Researcher: The binder covers a mostly helical surface of the ferric uptake regulation protein, where exposed tyrosines and aliphatic side chains lie among charged ones.

The target sequence is: MNAQTQQNLTKNQSLVMNALSNAHQPLSAYMILDKLRDDGFRAPLQVYRALEKLVEFGLVHRLESLNAFVACTHTQAECCSQHHGSVAFAICESCGQVTEFHDHEIDHRLERWVNDSKFKAEKTTIEIRGLCAACAA

The starting 76-residue minibinder is: GEAIIDLKELNEEEQRIARAYSELLREAGGSPERFYRLFRDFARRYGAINALFVEYLLVYYERAQKEGKRVRVREN

Here is the predicted structure of the unmutated complex.
């Protein structure tokens, strides 16, 4: 468990971060807001602002296919999207486990297609949905 | 009662999206069915610009509906 990063989180950011870390599965913004209702989160904007910053900091990832969020389980260097590639996620639909991974061969093939098509890629998201090894057994 | 989205708390990009959202709310006329139908196209259009903020607007609506409140966007 990583209790603190080098950056000091605000109270709201810490509450959201803790909710995500303890969930052991992706949470939607609605679920986060509901879980934090008794901690003074009355306006969804507070949750949105905290999530926005946590994603910006690389501490939280948004899963586009689920409209949900997960706490990053890697160190900053391992989760950095600055490697000219994309971050990929494998999502278990049974237990909610999310595995982040980076694959240079996938990135290279996507970059080649983008260049050959003269498409200006601004964001790439790769999500695999299925069953983890434990749930598939 | 009313659930208020205050434009003063939003940046310029969010304000532009929120103003379009306000028009969507007016067109829906308080009908959740019409809201969701209209929101599909809204989310496709504005989600490309700021997907997280569009998700916030949906969550805000759904929470207000559960509390029996009407959503309104406020300029001042």
């Amino acid at each position: 468990m990583n209790a603190q990063t080098q950056q000091n989180l605000t109270k709201n950011q810490s509450l959201v971060m803790n909710a995500l870390s303890n969930a052991h599965q992706p949470l939607s913004a609605y679920m986060i807001l509901d879980k934090l209702r008794d901690d003074g989160f009355r306006a969804p904007l507070q949750v949105y602002r905290a999530l926005e910053k946590l994603v910006e900091f690389g501490l939280v990832h948004r899963l586009e296919s689920l409209n949900a969020f997960v706490a990053c389980t890697h160190t900053q260097a391992e989760c950095c999207s600055q490697h000219h590639g994309s971050v990929a996620f494998a999502i278990c639909e049974s237990c909610g486990q999310v595995t982040e991974f980076h694959d240079h061969e996938i990135d290279h093939r996507l970059e080649r297609w983008v260049n050959d098509s003269k498409f200006k890629a601004e964001k790439t998201t790769i999500e695999i949905r299925g069953l983890c090894a434990a749930c598939a057994a | 009662g009313e659930a208020i989205i205050d434009l003063k708390e939003l940046n310029e990009e969010e304000q532009r999206i929120a103003r379009a959202y306000s028009e969507l709310l007016r067109e829906a006329g308080g009908s959740p069915e019409r809201f969701y139908r209209l929101f599909r196209d809204f989310a496709r259009r504005y989600g490309a610009i700021n997907a997280l903020f569009v998700e916030y607007l949906l969550v805000y609506y759904e929470r207000a509906q559960k509390e029996g409140k009407r959503v309104r966007v406020r300029e001042n």

How do they meet?

Modeller: The binder's third helix lies across target Y30, L33, P44, L45 and Y48, while an early loop and the first helix reach target R49. The structures, and every verdict on whether binding rises, falls or holds, are computed rather than measured.

Researcher: With the start as the running best, what do F53V and K66V in the third helix do?

Modeller: They lower predicted affinity. Binder F53 rests against target Y48, and binder K66 lies along target Y30 and hydrogen-bonds to it. Valine is shorter than either and cannot make that bond, which may explain the loss, though the mutant has no reliable pose.

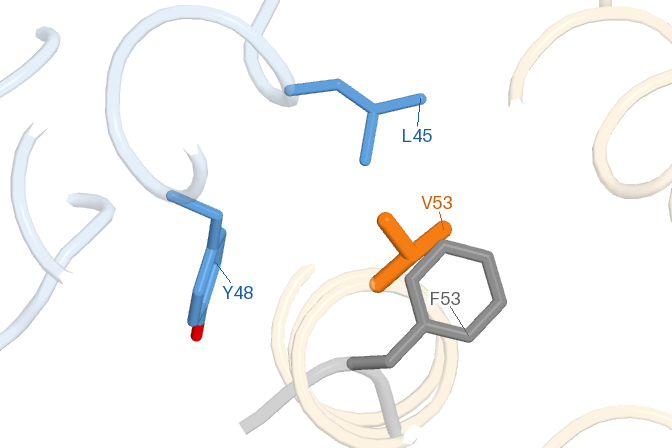
F53V is shown near target L45 and Y48, with the old side chain gray, the new one orange and target residues blue. Only one of the repeated predictions is pictured each time, with dashes for its possible hydrogen bonds; the description keeps to bonds found in a majority of the models.

Researcher: What about E14K in the first helix, with F53L?

Modeller: Predicted affinity is lower. Binder E14 forms a salt bridge with target R49 and a hydrogen bond with target Y48. The mutant's placement is uncertain, but lysine could repel that arginine, and leucine removes the ring that meets Y48.

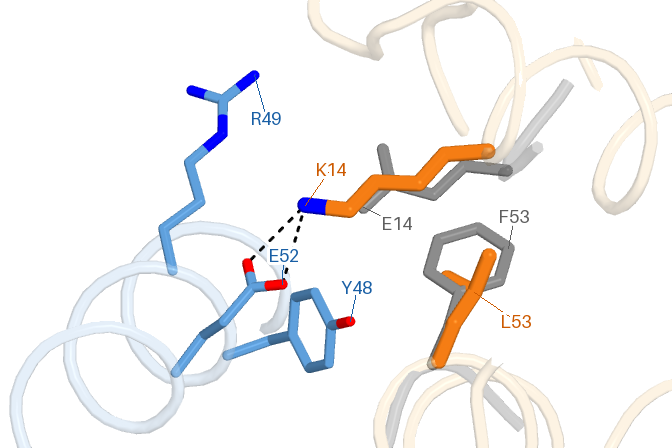
E14K and F53L appear with target Y48, R49 and E52.

Researcher: And E9D with N11I, in the early loop?

Modeller: This mutant also has lower predicted affinity. Binder E9 bonds to target R49 through its backbone, which aspartate shares, and binder N11 has no steady partner. With no dependable new pose, the contacts leave this unexplained.

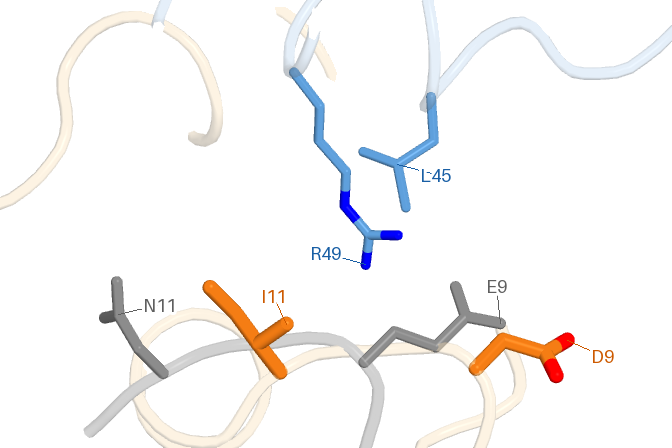
E9D and N11I are drawn beside target L45 and R49.

Researcher: How do E55D, Y60E and E62Q fare in the third helix?

Modeller: Predicted affinity is higher, and all three enter the running best. Binder E55 only grazes target N67, whereas D55 sits against target Y48, hydrogen-bonds to it and forms a salt bridge with target R62. Binder Y60 touches target P44, while E60 hydrogen-bonds to target Y30. Binder position 62 makes no steady contact either way.

The pose also shifts: binder R44 pairs with target E122, and binder R63 leaves the like charge of target R37 and bonds to target Y30, while binder K66 loses its bond there. Better polar pairing probably helps, but no single change can take the credit.

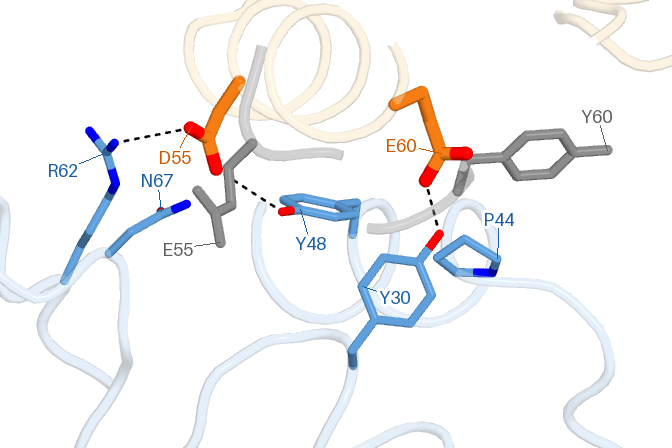
E55D and Y60E are shown with target Y30, P44, Y48, R62 and N67.

Researcher: From there, what happens with E9W and D55L?

Modeller: Predicted affinity drops sharply, and no trustworthy pose emerges. Leucine cannot reproduce binder D55's polar bonds to target Y48 and R62. A bulky tryptophan might also disturb the loop's backbone bond to target R49.

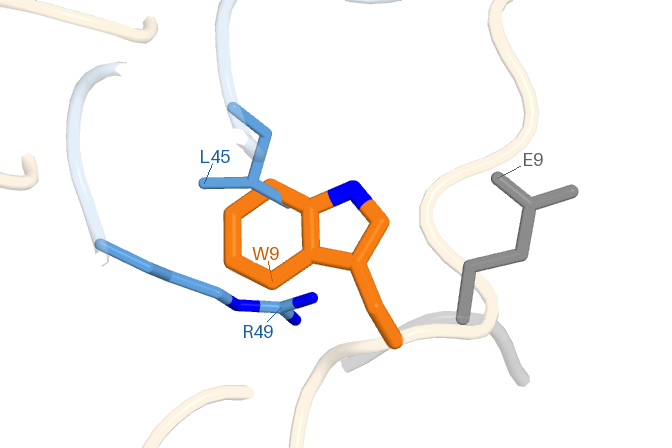
E9W is laid onto the earlier design's pose near target L45 and R49.

Researcher: Suppose D55L comes with Y56I and E60Y instead?

Modeller: Again, predicted affinity is far lower. Besides D55, the binder gives up the Y56 ring against target L45 and Y48, and the E60 carboxylate bonded to target Y30. Any of these losses could matter, and the new arrangement is unresolved.

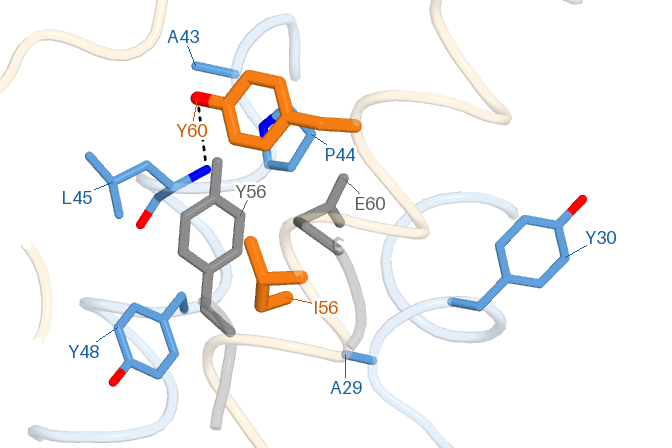
Y56I and E60Y appear among target Y30, P44, L45 and Y48.

Researcher: What do L10D and N11Q do in the loop?

Modeller: They give much lower predicted affinity, with no settled pose. Binder L10 only brushes target L45 and R49, and binder N11 brushes that same arginine, so the contacts hardly explain such a loss. Perhaps a charge is poorly tolerated beside the nonpolar L45.

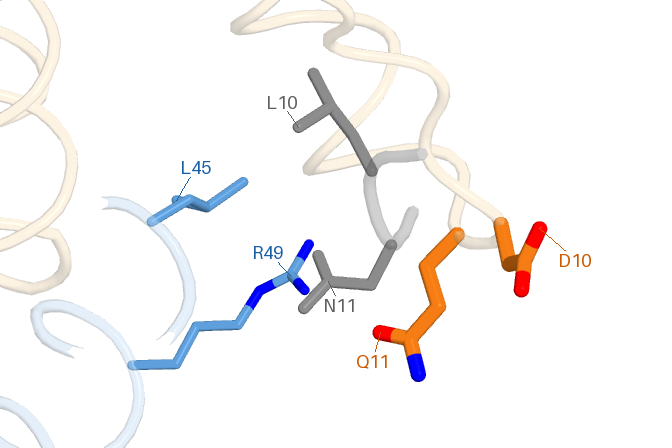
L10D and N11Q are overlaid on the earlier pose beside target L45 and R49.

Researcher: And E13V in the first helix with R44Y in the second?

Modeller: Predicted affinity falls steeply. Valine removes a negative charge near target E52, which seems favorable, but tyrosine cannot keep binder R44's salt bridge to target E122. That loss or a less stable helix could be responsible; the mutant cannot be placed reliably.

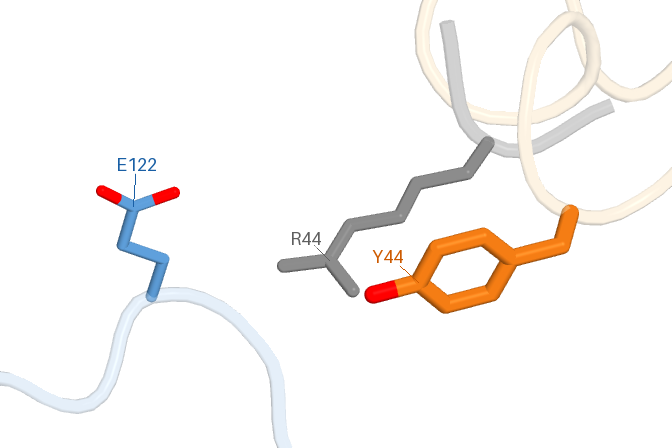
R44Y is shown with target E122.

Researcher: How about R44L with L52Y, in the third helix?

Modeller: The pair lowers predicted affinity. Binder L52 nestles against target Y48, L51, E52 and F69, and tyrosine keeps these while reaching target V55 and R62. Binder L44, however, loses the link to target E122, which may outweigh the wider contact.

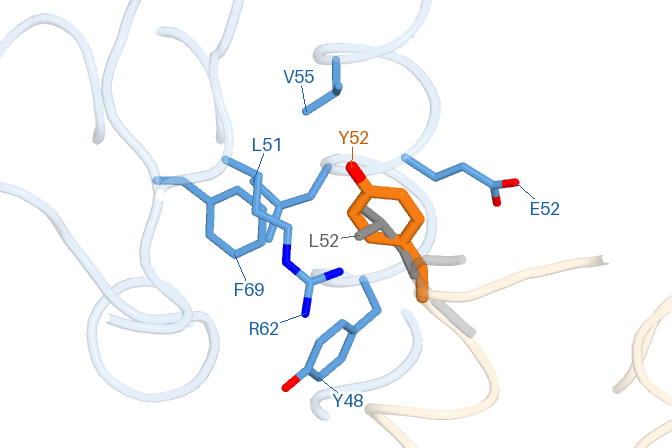
L52Y is drawn among target Y48, L51, E52, V55, R62 and F69.

Researcher: What comes of L52V with Y56F?

Modeller: A far lower predicted affinity, and an uncertain pose. Valine may be too short to fill binder L52's place by target Y48 and F69. Phenylalanine keeps the ring that meets target L45 and Y48 but lacks the hydroxyl; the two effects cannot be separated.

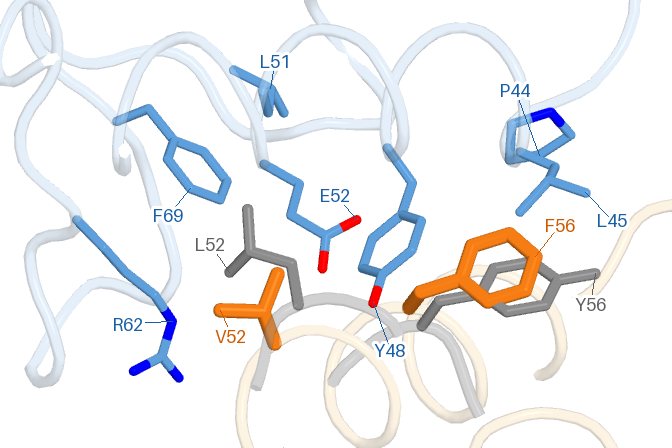
L52V and Y56F appear with target L45, Y48, L51 and F69.

Researcher: And L52V with Y56M?

Modeller: Here too predicted affinity is much lower, without a credible pose. Methionine offers target L45 and Y48 a flexible chain in place of a flat ring. Since both mutants share L52V, neither proves that binder position 56 requires tyrosine.

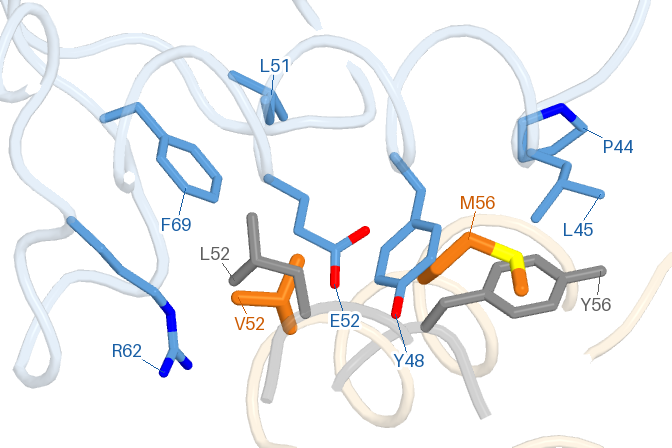
L52V and Y56M are shown with target L45, Y48, L51 and F69.

Researcher: What is the effect of E14I with E60F?

Modeller: Predicted affinity ends up far below the running best. Neither replacement can make binder E14's salt bridge to target R49 or binder E60's hydrogen bond to target Y30. That is a plausible cause, although the new contacts are unknown.

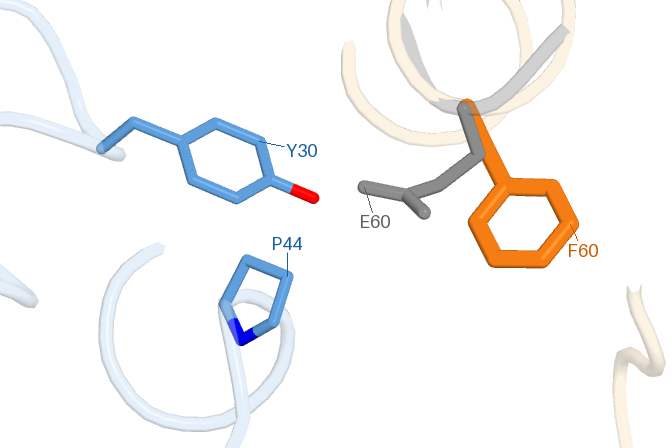
E60F is laid onto the earlier pose beside target Y30 and P44.

Researcher: What about the loop changes N11Y and N50R, together with Y56L?

Modeller: They lower predicted affinity greatly and leave the pose in doubt. Binder N50 hydrogen-bonds to target E52, and arginine, despite its suitable charge, may be too long there. The mutant also adds bulk near target R49 and removes the ring against target L45 and Y48.

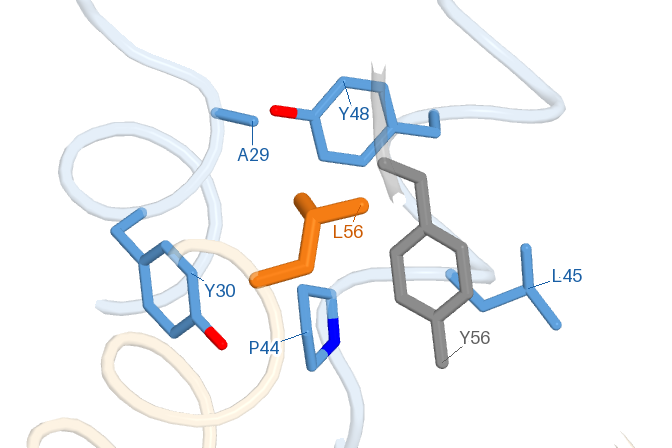
Y56L is overlaid on the earlier pose near target P44, L45 and Y48.

Researcher: How does L52Y do alongside R63F in the third helix?

Modeller: Predicted affinity rises, making this the running best. Binder Y52 trades target L51 for target R62. Binder F63 gives up arginine's hydrogen bond to target Y30 but lies against target Y30, L33 and R37, whose ring, aliphatic chain and cation could all suit an aromatic partner.

The pose shifts, and binder D55 swaps its salt bridge for a hydrogen bond to target N67. Binder R44's bridge to target E122 goes too, so it appears dispensable here.

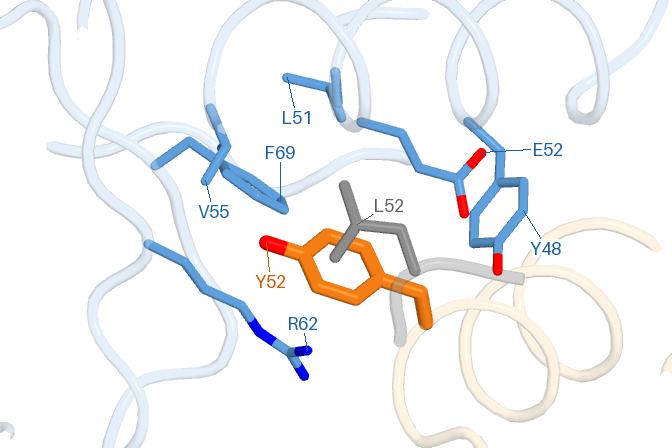
L52Y is shown among target Y48, L51, E52, V55, R62 and F69.

Researcher: What if L10F is added and Y52L restores the leucine?

Modeller: Predicted affinity is far higher, and both changes pass into the running best. Binder F10 keeps leucine's contact with target L45 and extends to target R49. Binder L52 retains tyrosine's partners and adds target V55. Meanwhile binder E14 regains its hydrogen bond to target Y48, binder D55 returns from target N67 to target R62, and binder F63 leaves target Y30 and reaches target R42. The interface seems better seated, though either change could be responsible.

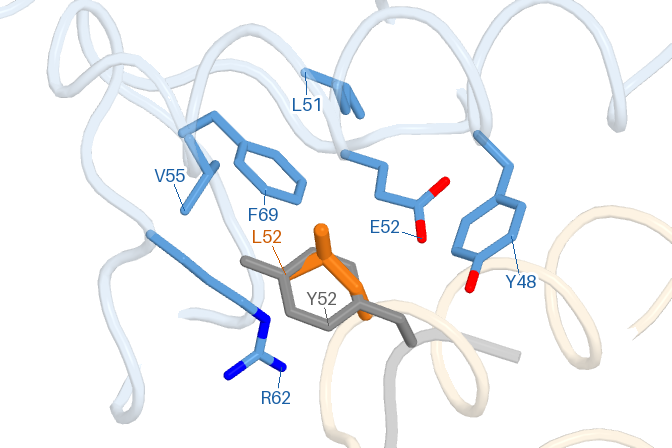
Y52L appears with target Y48, L51, E52, V55, R62 and F69.

Researcher: And F10L with V59L and F63V in the third helix?

Modeller: Predicted affinity is about the same, so the running best stands. Binder L10 only skims target L45 and R49. Binder V63 touches target Y30 and P44 but loses target L33, R37 and R42. Binder L59 adds L33 to valine's contacts with target A29, Y30 and P44, possibly compensating. Neither phenylalanine looks indispensable in this combination.

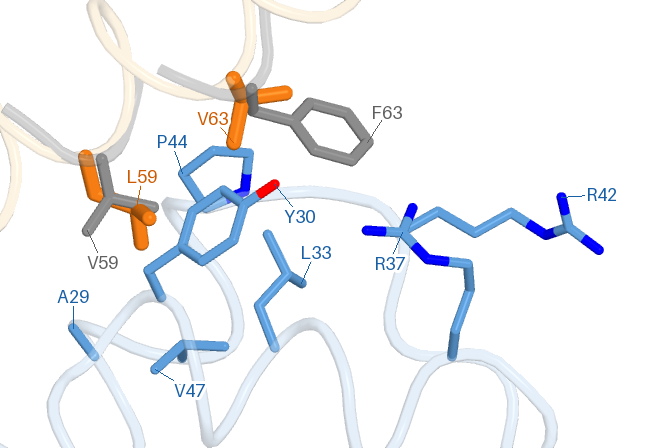
V59L and F63V are drawn with target Y30, L33, R37, R42 and P44.

Researcher: What do E14D and D55N do?

Modeller: They make predicted affinity much lower, with no convincing pose. Aspartate keeps binder E14's charge but shortens its reach toward target Y48 and R49. Asparagine keeps binder D55's size but removes the charge that pairs with target R62. Reach, charge or both probably matter.

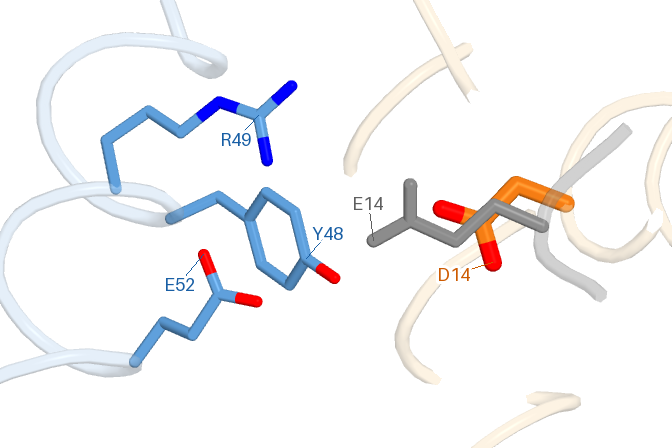
E14D is laid onto the earlier pose near target Y48, R49 and E52.

Researcher: How about E33R in the second helix, with V59L?

Modeller: Predicted affinity holds roughly level, and neither change is kept. Binder position 33 has no steady contact before or after. Binder L59 additionally reaches target L33 and V47, and packing grows elsewhere, but binder E14 loses its salt bridge to target R49, perhaps cancelling any gain.

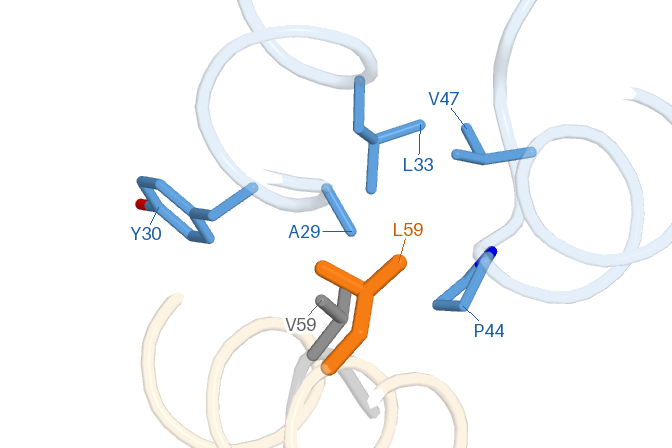
V59L is shown among target A29, Y30, L33, P44 and V47.

Researcher: And E9Q with V59M?

Modeller: There is essentially no change in predicted affinity, and the running best stays. Binder Q9 preserves the backbone bond to target R49. Binder M59, like leucine, adds target L33 and V47, suggesting room for a larger side chain but little reward.

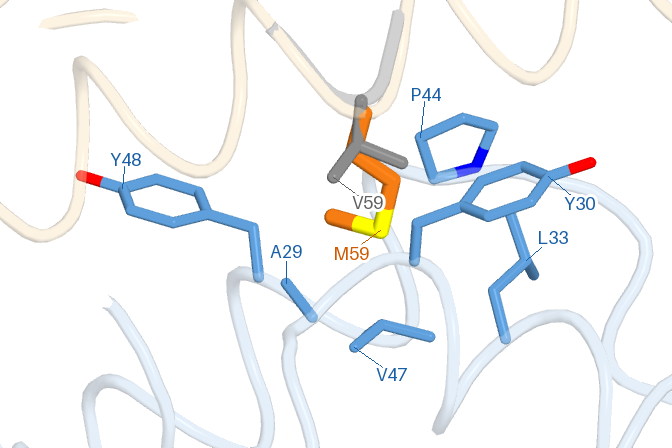
V59M appears among target A29, Y30, L33, P44, V47 and Y48.

Researcher: Which design is best overall?

Modeller: The one carrying L10F, E55D, Y60E, E62Q and R63F. Its predicted affinity is far higher than the start's, and its interface is modelled with confidence.

Its sequence is: GEAIIDLKEFNEEEQRIARAYSELLREAGGSPERFYRLFRDFARRYGAINALFVDYLLVEYQFAQKEGKRVRVREN

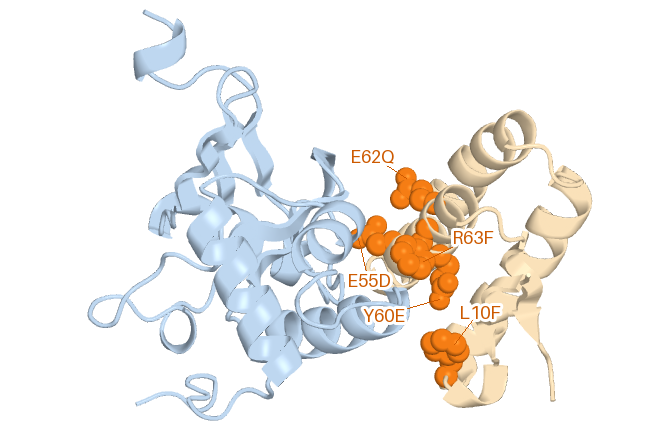
The whole final complex shows the target in pale blue and the binder in pale orange, with side chains that differ from the start as orange spheres.

Researcher: So what does this target want from a binder?

Modeller: The predictions favor a hydrophobic helix face, with binder L52, F53 and Y56 gathered around target Y48. Binder position 59 accepts valine, leucine or methionine against target A29, Y30 and P44. Binder F10 suits target L45 and R49, and binder F63 suits target L33 and R37, though smaller nonpolar residues do about as well alongside binder L59.

Around that core, they favor acids facing the target's arginines: binder E14 at target R49, binder D55 at target R62 and binder E67 at target R37. Binder K66 pairs with target D34, and binder position 9 contributes through its backbone.

They disfavor mutants that shorten, neutralize or reverse the acid at binder position 14, neutralize 55, put a charge at 10, or trim the core at 52, 53 or 56. Because every change comes with others, these preferences are inferences from combinations.